# Design review: a minibinder for an ATP synthase delta/epsilon domain

The binder covered a stretch of β-sheet and its adjoining loops, a surface of hydrophobic side chains bordered by charged and polar groups. The target was an ATP synthase F1 complex delta/epsilon subunit N-terminal domain-containing protein from the Parcubacteria group. All structures and binding outcomes here were predicted by computation, and none was measured.

Target sequence: MTSYLSDSTAMFLTIASLKGKQFEGEARALNVPTTSGEITVLDHHRPLITILREGTATITAADGKKAKIPLKGGFLEMDAENHLKILLDE

Starting design, a 93-residue helical minibinder: SEEERKVRKLINNIRLMLRMLRRALKYIKRLVAMARPGDEEIERKIRENARFLINMLRKTRKYARERIGDYGADDKEELLEEVQKLIEEHDAL

Computed backbone of the complex, before any changes:
Amino acid sequence: MTSYLSDSTAMFLTIASLKGKQFEGEARALNVPTTSGEITVLDHHRPLITILREGTATITAADGKKAKIPLKGGFLEMDAENHLKILLDE
Amino acid sequence: SEEERKVRKLINNIRLMLRMLRRALKYIKRLVAMARPGDEEIERKIRENARFLINMLRKTRKYARERIGDYGADDKEELLEEVQKLIEEHDAL
């Protein structure tokens, strides 16, 4: 089956900082350090809000390629609409 | 003009940041509403989230104050009022 039949099979990820948007697009996964430990957020993860600790955010884009973004902290919100938003403390 | 475009992008980015910070404040208010005396875990979460929020609000205020020039003066005033309002809401927690 093609991904367009599951138009929410990839979450939409926005990563923003005061310097601007660091990532905006579809993602399969986001791995981040949180105040409660390292977590991986996947497509259709239930709603979640948490504070990020210093470390590295690893993005697995929709095509499978990985990107890494260093952070000093942040705020993460996964909503019920399969949108994942990250506010980075750079 | 090129300068106008740069200032508008900066203002829009700060507006995005403030929308996300208001969502963080809303989350903290929910944690406060759920907190019972002596629940150390939720109290710790409140402190961690509140510290993050106020640090980011102060950074955003400083960034707006320093980076938005005279061309964006009206938007700058509006953004600083919004940041100050968020700081006051945070302090009322």
């Amino acid at each position: 089956m093609t991904s367009y039949l599951s138009d929410s099979t990839a979450m939409f990820l926005t990563i923003a900082s005061l310097k601007g948007k660091q990532f905006e697009g579809e993602a399969r996964a986001l791995n981040v350090p949180t105040t409660s430990g390292e977590i991986t957020v996947l497509d259709h993860h239930r709603p979640l809000i948490t504070i990020l600790r210093e470390g590295t955010a690893t993005i697995t884009a929709a095509d499978g390629k990985k990107a890494k973004i260093p952070l000093k902290g942040g705020f993460l919100e996964m909503d019920a609409e399969n949108h994942l938003k990250i506010l980075l403390d750079e | 003009s090129e300068e106008e475009r740069k200032v508008r992008k900066l203002i829009n980015n700060i507006r995005l940041m403030l929308r996300m910070l208001r969502r963080a404040l809303k989350y903290i208010k929910r944690l406060v509403a759920m907190a019972r005396p002596g629940d150390e875990e939720i109290e710790r979460k409140i402190r961690e989230n509140a510290r993050f929020l106020i640090n980011m609000l102060r950074k955003t205020r400083k960034y707006a104050r320093e980076r938005i020039g005279d061309y964006g003066a009206d938007d700058k005033e509006e953004l600083l009022e919004e940041v100050q309002k968020l700081i006051e809401e945070h302090d009322a927690l």

From the binder's first helix, Met17, Met20 and Leu21 gathered around target Leu87, while Asn13 hydrogen-bonded to the target backbone and Arg23 paired with target Glu77. The second helix ran from target Thr35 and Ile51 across to Asp89 and Leu18. Every mutation below was made in the binder, starting from the running best.

## Round 1: Lys59→Met

If Lys59→Met was made, predicted binding to the target was far poorer. On the second helix, lysine had formed a salt bridge with target Asp89. Methionine has similar reach but no charge, so losing that pairing was a plausible cause, although the variant could not be placed reliably enough to inspect its contacts. Lys59 stayed.

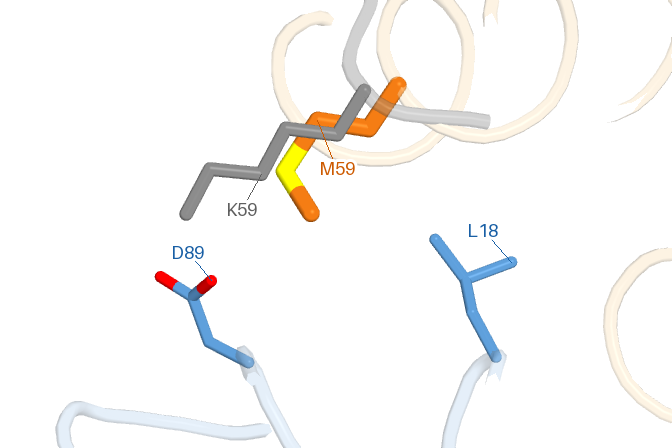
Lys59→Met, with the old side chain in gray, the new one in orange, and target Leu18 and Asp89 in blue. In every panel, a dashed line is a polar contact in that particular model; the discussion ignores those that don't recur across predictions.

## Round 2: Ala24→Leu

The Ala24→Leu variant was predicted to bind more avidly than the running best. Both residues met target Phe75 from the first helix, but the larger leucine probably covered more of the aromatic ring than alanine's methyl group could. The mutation was carried forward.

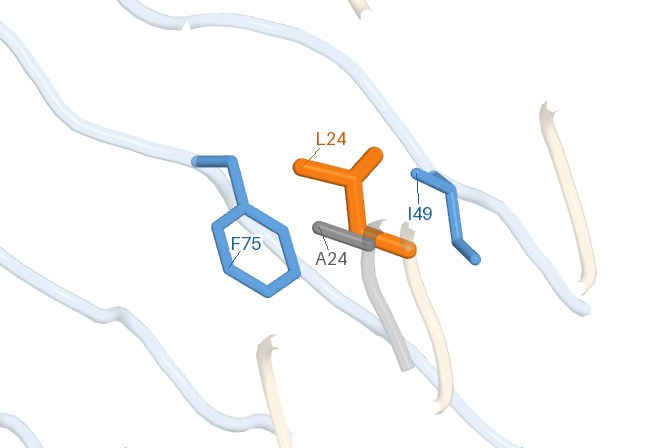
Ala24→Leu beside target Ile49 and Phe75.

## Round 3: Lys26→Asp and Tyr63→Val

With Lys26→Asp and Tyr63→Val, predicted affinity improved. Position 26, on the first helix, made no lasting target contact with either charge. On the second helix, valine lay against target Leu18 as tyrosine had, while binder Asn13 lost its hydrogen bond to that leucine's backbone. These contacts did not explain the gain, and neither mutation was tested alone. Both were kept.

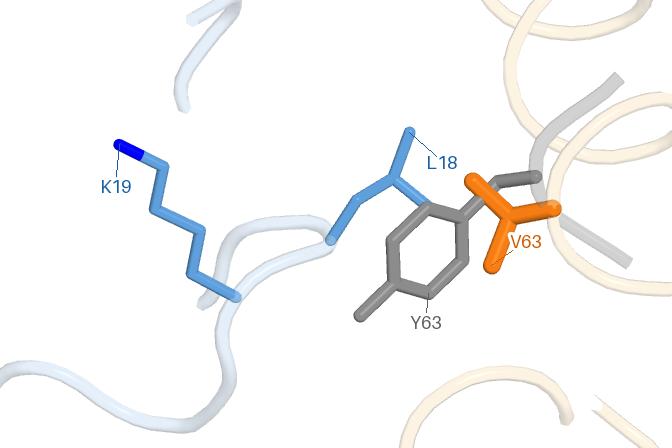
Tyr63→Val beside target Leu18 and Lys19.

## Round 4: Lys59→Arg

If Lys59→Arg was made, binding was expected to be poorer. Arginine preserved the salt bridge to target Asp89, so positive charge alone was apparently not enough. Its broad, flat guanidinium group may have fitted this site less well than lysine's compact amine. Lysine was retained.

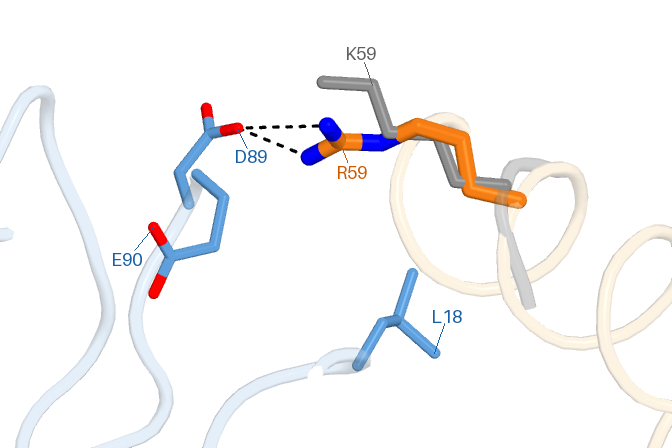
Lys59→Arg with target Leu18, Asp89 and Glu90.

## Round 5: Met17→Val

The Met17→Val variant was expected to bind more avidly than the running best. Valine gave up methionine's contact with target Ser17 but stayed against Leu18 and Leu87. Binder Asn13 regained its hydrogen bond to the target Leu18 backbone, binder Leu16 met target Lys21, and binder Met56 reached target Leu18 as binder Val63 left it. A shorter, branched side chain may have let the first helix settle more comfortably. Val17 joined the running best.

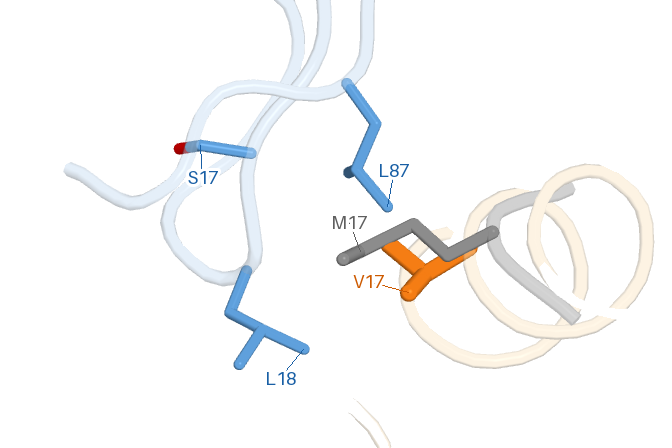
Met17→Val among target Ser17, Leu18 and Leu87.

## Round 6: Arg65→Glu and Asp74→Glu

After Arg65→Glu and Asp74→Glu, computed affinity was maintained. One reversed a charge on the second helix, and the other lengthened an acidic side chain on the third. Neither position engaged the target consistently before or after, which fitted the neutral result. The pair was not adopted.

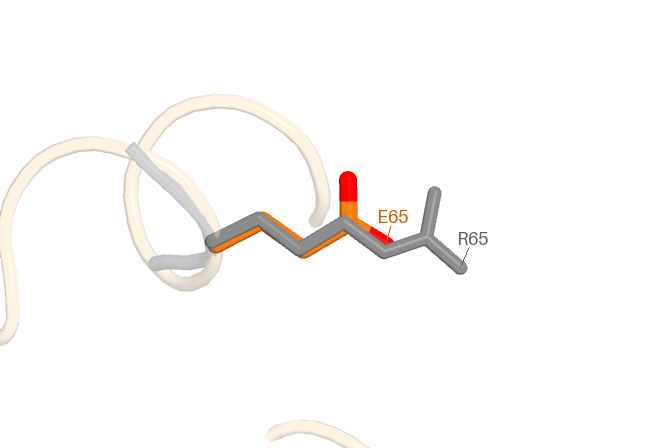
Arg65→Glu, with no target residue near enough to draw.

## Round 7: Val17→Ile

If Val17→Ile was made, modelled binding was comparable. Isoleucine, also β-branched and hydrophobic, met the same target residues, Leu18 and Leu87. Binder Val63 returned to target Leu18, while binder Asn13 lost its bond to that residue and binder Leu16 parted from target Lys21. The site seemed to tolerate an extra carbon without profiting from it, and valine stayed.

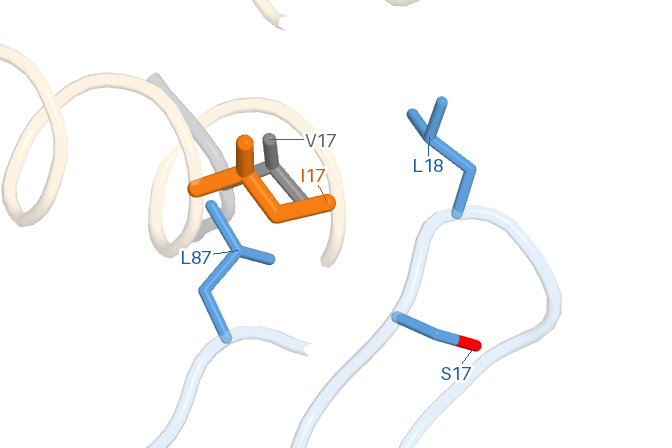
Val17→Ile among target Ser17, Leu18 and Leu87.

## Round 8: Leu24→Met and Met56→His

The variant with Leu24→Met and Met56→His was predicted to bind less avidly than the running best. Methionine at 24 kept target Phe75 and added Ile51. On the second helix, Met56 had spanned target Leu18, Leu87 and Asp89, whereas histidine reached only Leu87. Binder Asn55 also lost a hydrogen bond to target Asp89. A rigid, polar ring may have been a poor substitute for a flexible hydrophobic chain, but the effects of the two mutations could not be separated. Both were dropped.

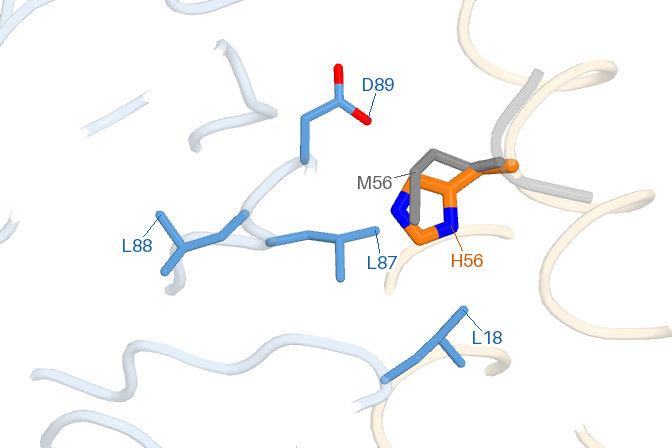
Met56→His with target Leu18, Leu87, Leu88 and Asp89.

## Round 9: Asn13→Tyr

With Asn13→Tyr, predicted affinity worsened. Asparagine had hydrogen-bonded to the backbone of target Ser17 and Leu18 and rested against Gly20. Tyrosine spread over target Ala16, Ser17, Leu18, Gly20 and Lys21, bonding to the backbone of Ser17, Gly20 and Lys21. Meanwhile, binder Leu16 lost target Lys21, and binder Glu48 lost target Ile51. The ring may have won its contacts at the expense of the wider fit. Asn13 remained.

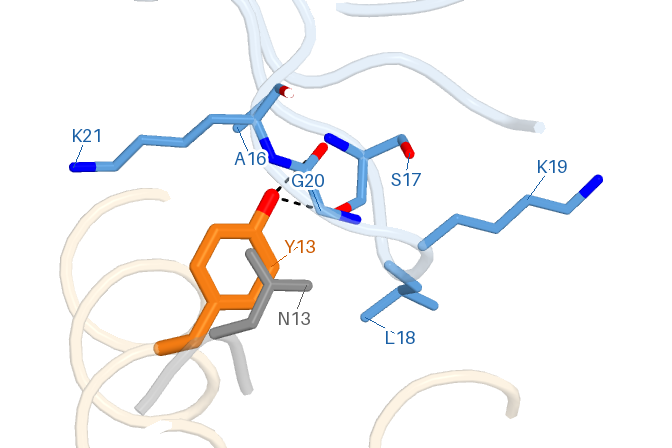
Asn13→Tyr along target residues Ala16 to Lys21.

## Round 10: Val17→Tyr

If Val17→Tyr was made, binding was predicted to be far poorer. Tyrosine kept valine's contacts with target Leu18 and Leu87, added Ser17, and hydrogen-bonded to the backbone of target Ala16, Leu18 and Leu88. However, binder Leu16, Met20 and Asn55 lost their respective links to target Lys21, Ile86 and Asp89. Alongside the methionine and isoleucine results, this suggested a site suited to compact aliphatic residues, where bulk disturbed the surrounding interface. Valine was kept.

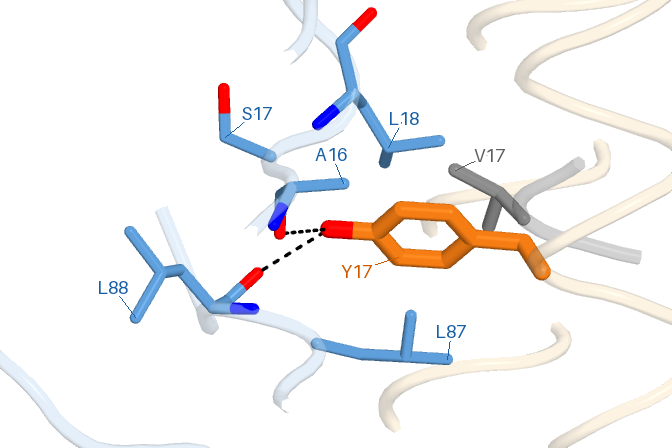
Val17→Tyr with target Ala16, Ser17, Leu18, Leu87 and Leu88.

## Round 11: Ala73→Pro

The Ala73→Pro variant was expected to bind about as well as the running best. Neither residue held a contact with the target. Proline often disrupts helices but is tolerated near their beginnings, which may have applied here in the third helix. It was not carried forward.

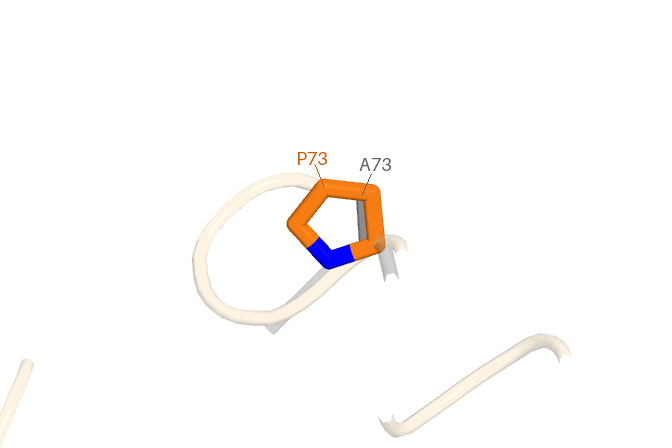
Ala73→Pro, with no target residue within drawing distance.

## Round 12: Glu48→Gly and Phe52→Met

After Glu48→Gly and Phe52→Met, modelled affinity was maintained. On the second helix, glutamate had hydrogen-bonded to target Thr35 and lain against Thr35 and Ile51, whereas glycine only grazed Ile51. Methionine kept phenylalanine's contacts with target Ile51 and Gly74 but lost Phe75. Binder Leu21 picked up target Phe75 and binder Val63 met target Leu18, perhaps compensating. Neither mutation was adopted.

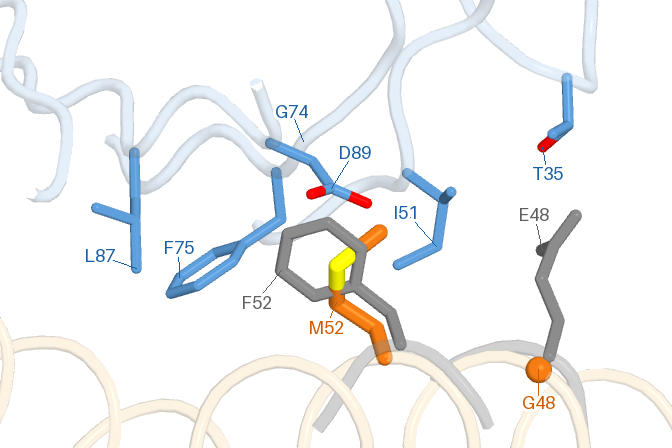
Phe52→Met and Glu48→Gly with target residues including Thr35, Ile51, Gly74 and Phe75.

## Round 13: Tyr71→Lys and Ile87→Met

If Tyr71→Lys and Ile87→Met were made, predicted binding was comparable. These binder positions, in a loop and the third helix respectively, had no persistent target partner in either form. The hydrogen bond from binder Asn55 to target Asp89 disappeared without evident cost, suggesting it was dispensable. The running best was unchanged.

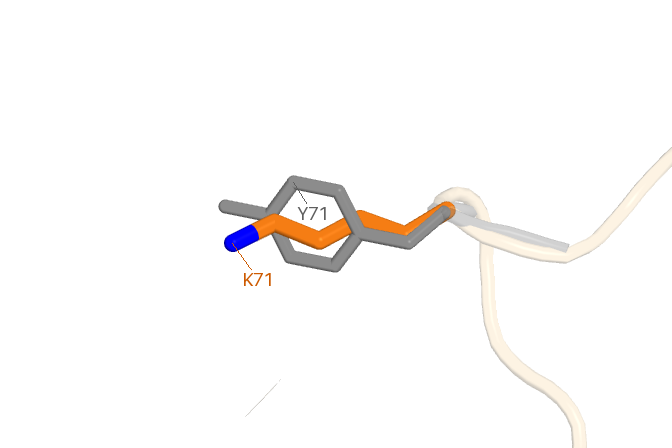
Tyr71→Lys, with no target residue close enough to show.

## Round 14: Met34→Glu

The Met34→Glu variant was predicted to bind about as well as the running best. Late in the first helix, neither side chain stayed in touch with the target, so the added charge probably had little bearing on the interface. Methionine stayed.

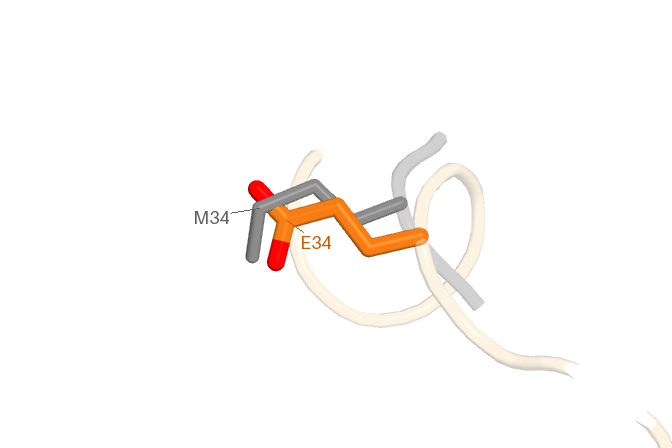
Met34→Glu, with the target too distant to draw.

## Round 15: Tyr27→Glu

With Tyr27→Glu, computed affinity was maintained. From the first helix, glutamate still leaned on target Ile49, presumably through its methylene groups, so the aromatic ring appeared unnecessary. Binder Phe52 gained a contact with target Asp89, and binder Glu48 lost one with target Ile51. The mutation was left behind.

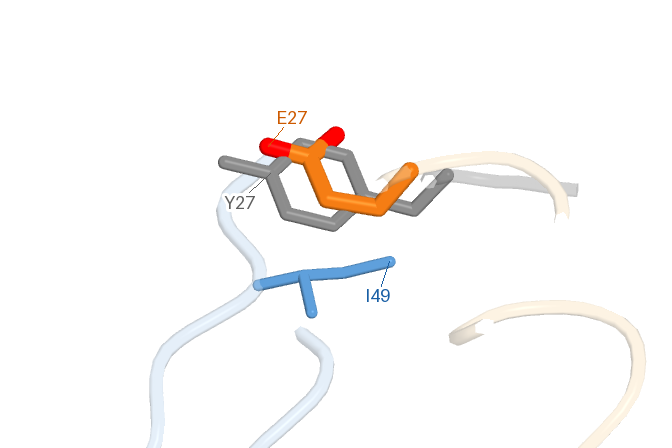
Tyr27→Glu beside target Ile49.

## Round 16: Asn13→His and Thr60→Lys

If Asn13→His and Thr60→Lys were made, binding was expected to be far poorer. Histidine touched target Ser17 and Leu18 but kept only the backbone hydrogen bond to Ser17. On the second helix, threonine had sat against target Leu18, which lysine merely brushed. Binder Val17 also lost target Leu18, while binder Leu16 and Glu48 lost contact with target Lys21 and Thr35, respectively. Larger polar residues may have unsettled the fit around that leucine, though neither mutation could be blamed alone. Both were discarded.

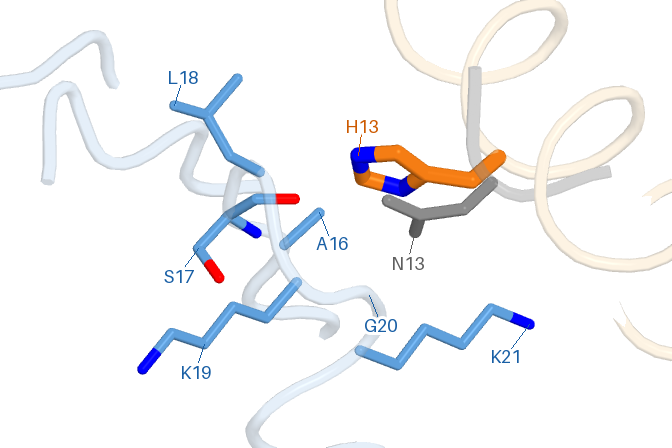
Asn13→His along target residues Ala16 to Lys21.

## The final design

The best design overall came from round 5 and carried Met17→Val, Ala24→Leu, Lys26→Asp and Tyr63→Val. It was predicted to bind far better than the start, with a confidently modelled interface.

Final sequence: SEEERKVRKLINNIRLVLRMLRRLLDYIKRLVAMARPGDEEIERKIRENARFLINMLRKTRKVARERIGDYGADDKEELLEEVQKLIEEHDAL

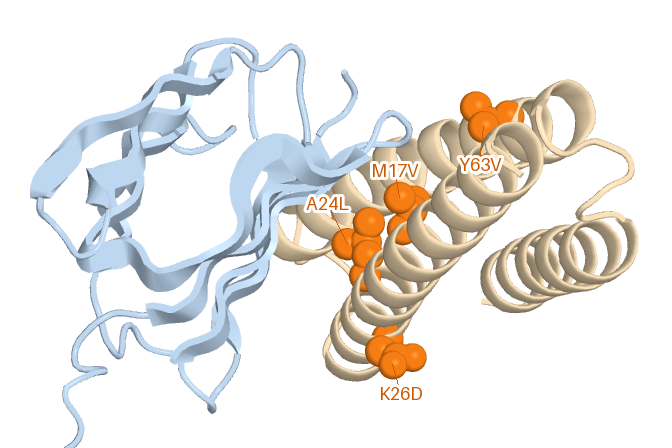
The final complex, with the target in pale blue, the binder in pale orange, and side chains that differ from the start as orange spheres.

## What this target wants from a binder

The predictions favored hydrophobic side chains sized to fit over target Leu18, Leu87 and Phe75. On the binder, that meant a compact valine or isoleucine at 17 and leucine rather than alanine at 24. Binder Met20, Leu21 and Met56 completed this core, although none was varied alone.

At the edges, the predictions favored binder Lys59 opposite target Asp89, and small polar residues, binder Asn13 and Thr60, beside target Leu18. Binder Arg23 paired with target Glu77 but went untested. Binder positions 27, 48 and 52 tolerated the substitutions tried, as did positions away from the interface.

The models argued against methionine or arginine at 59, tyrosine at 13 or 17, and the combinations of Met24 with His56 and His13 with Lys60. Above all, they favored fit over added contacts: both tyrosine substitutions made new hydrogen bonds to the target, yet both lowered predicted affinity.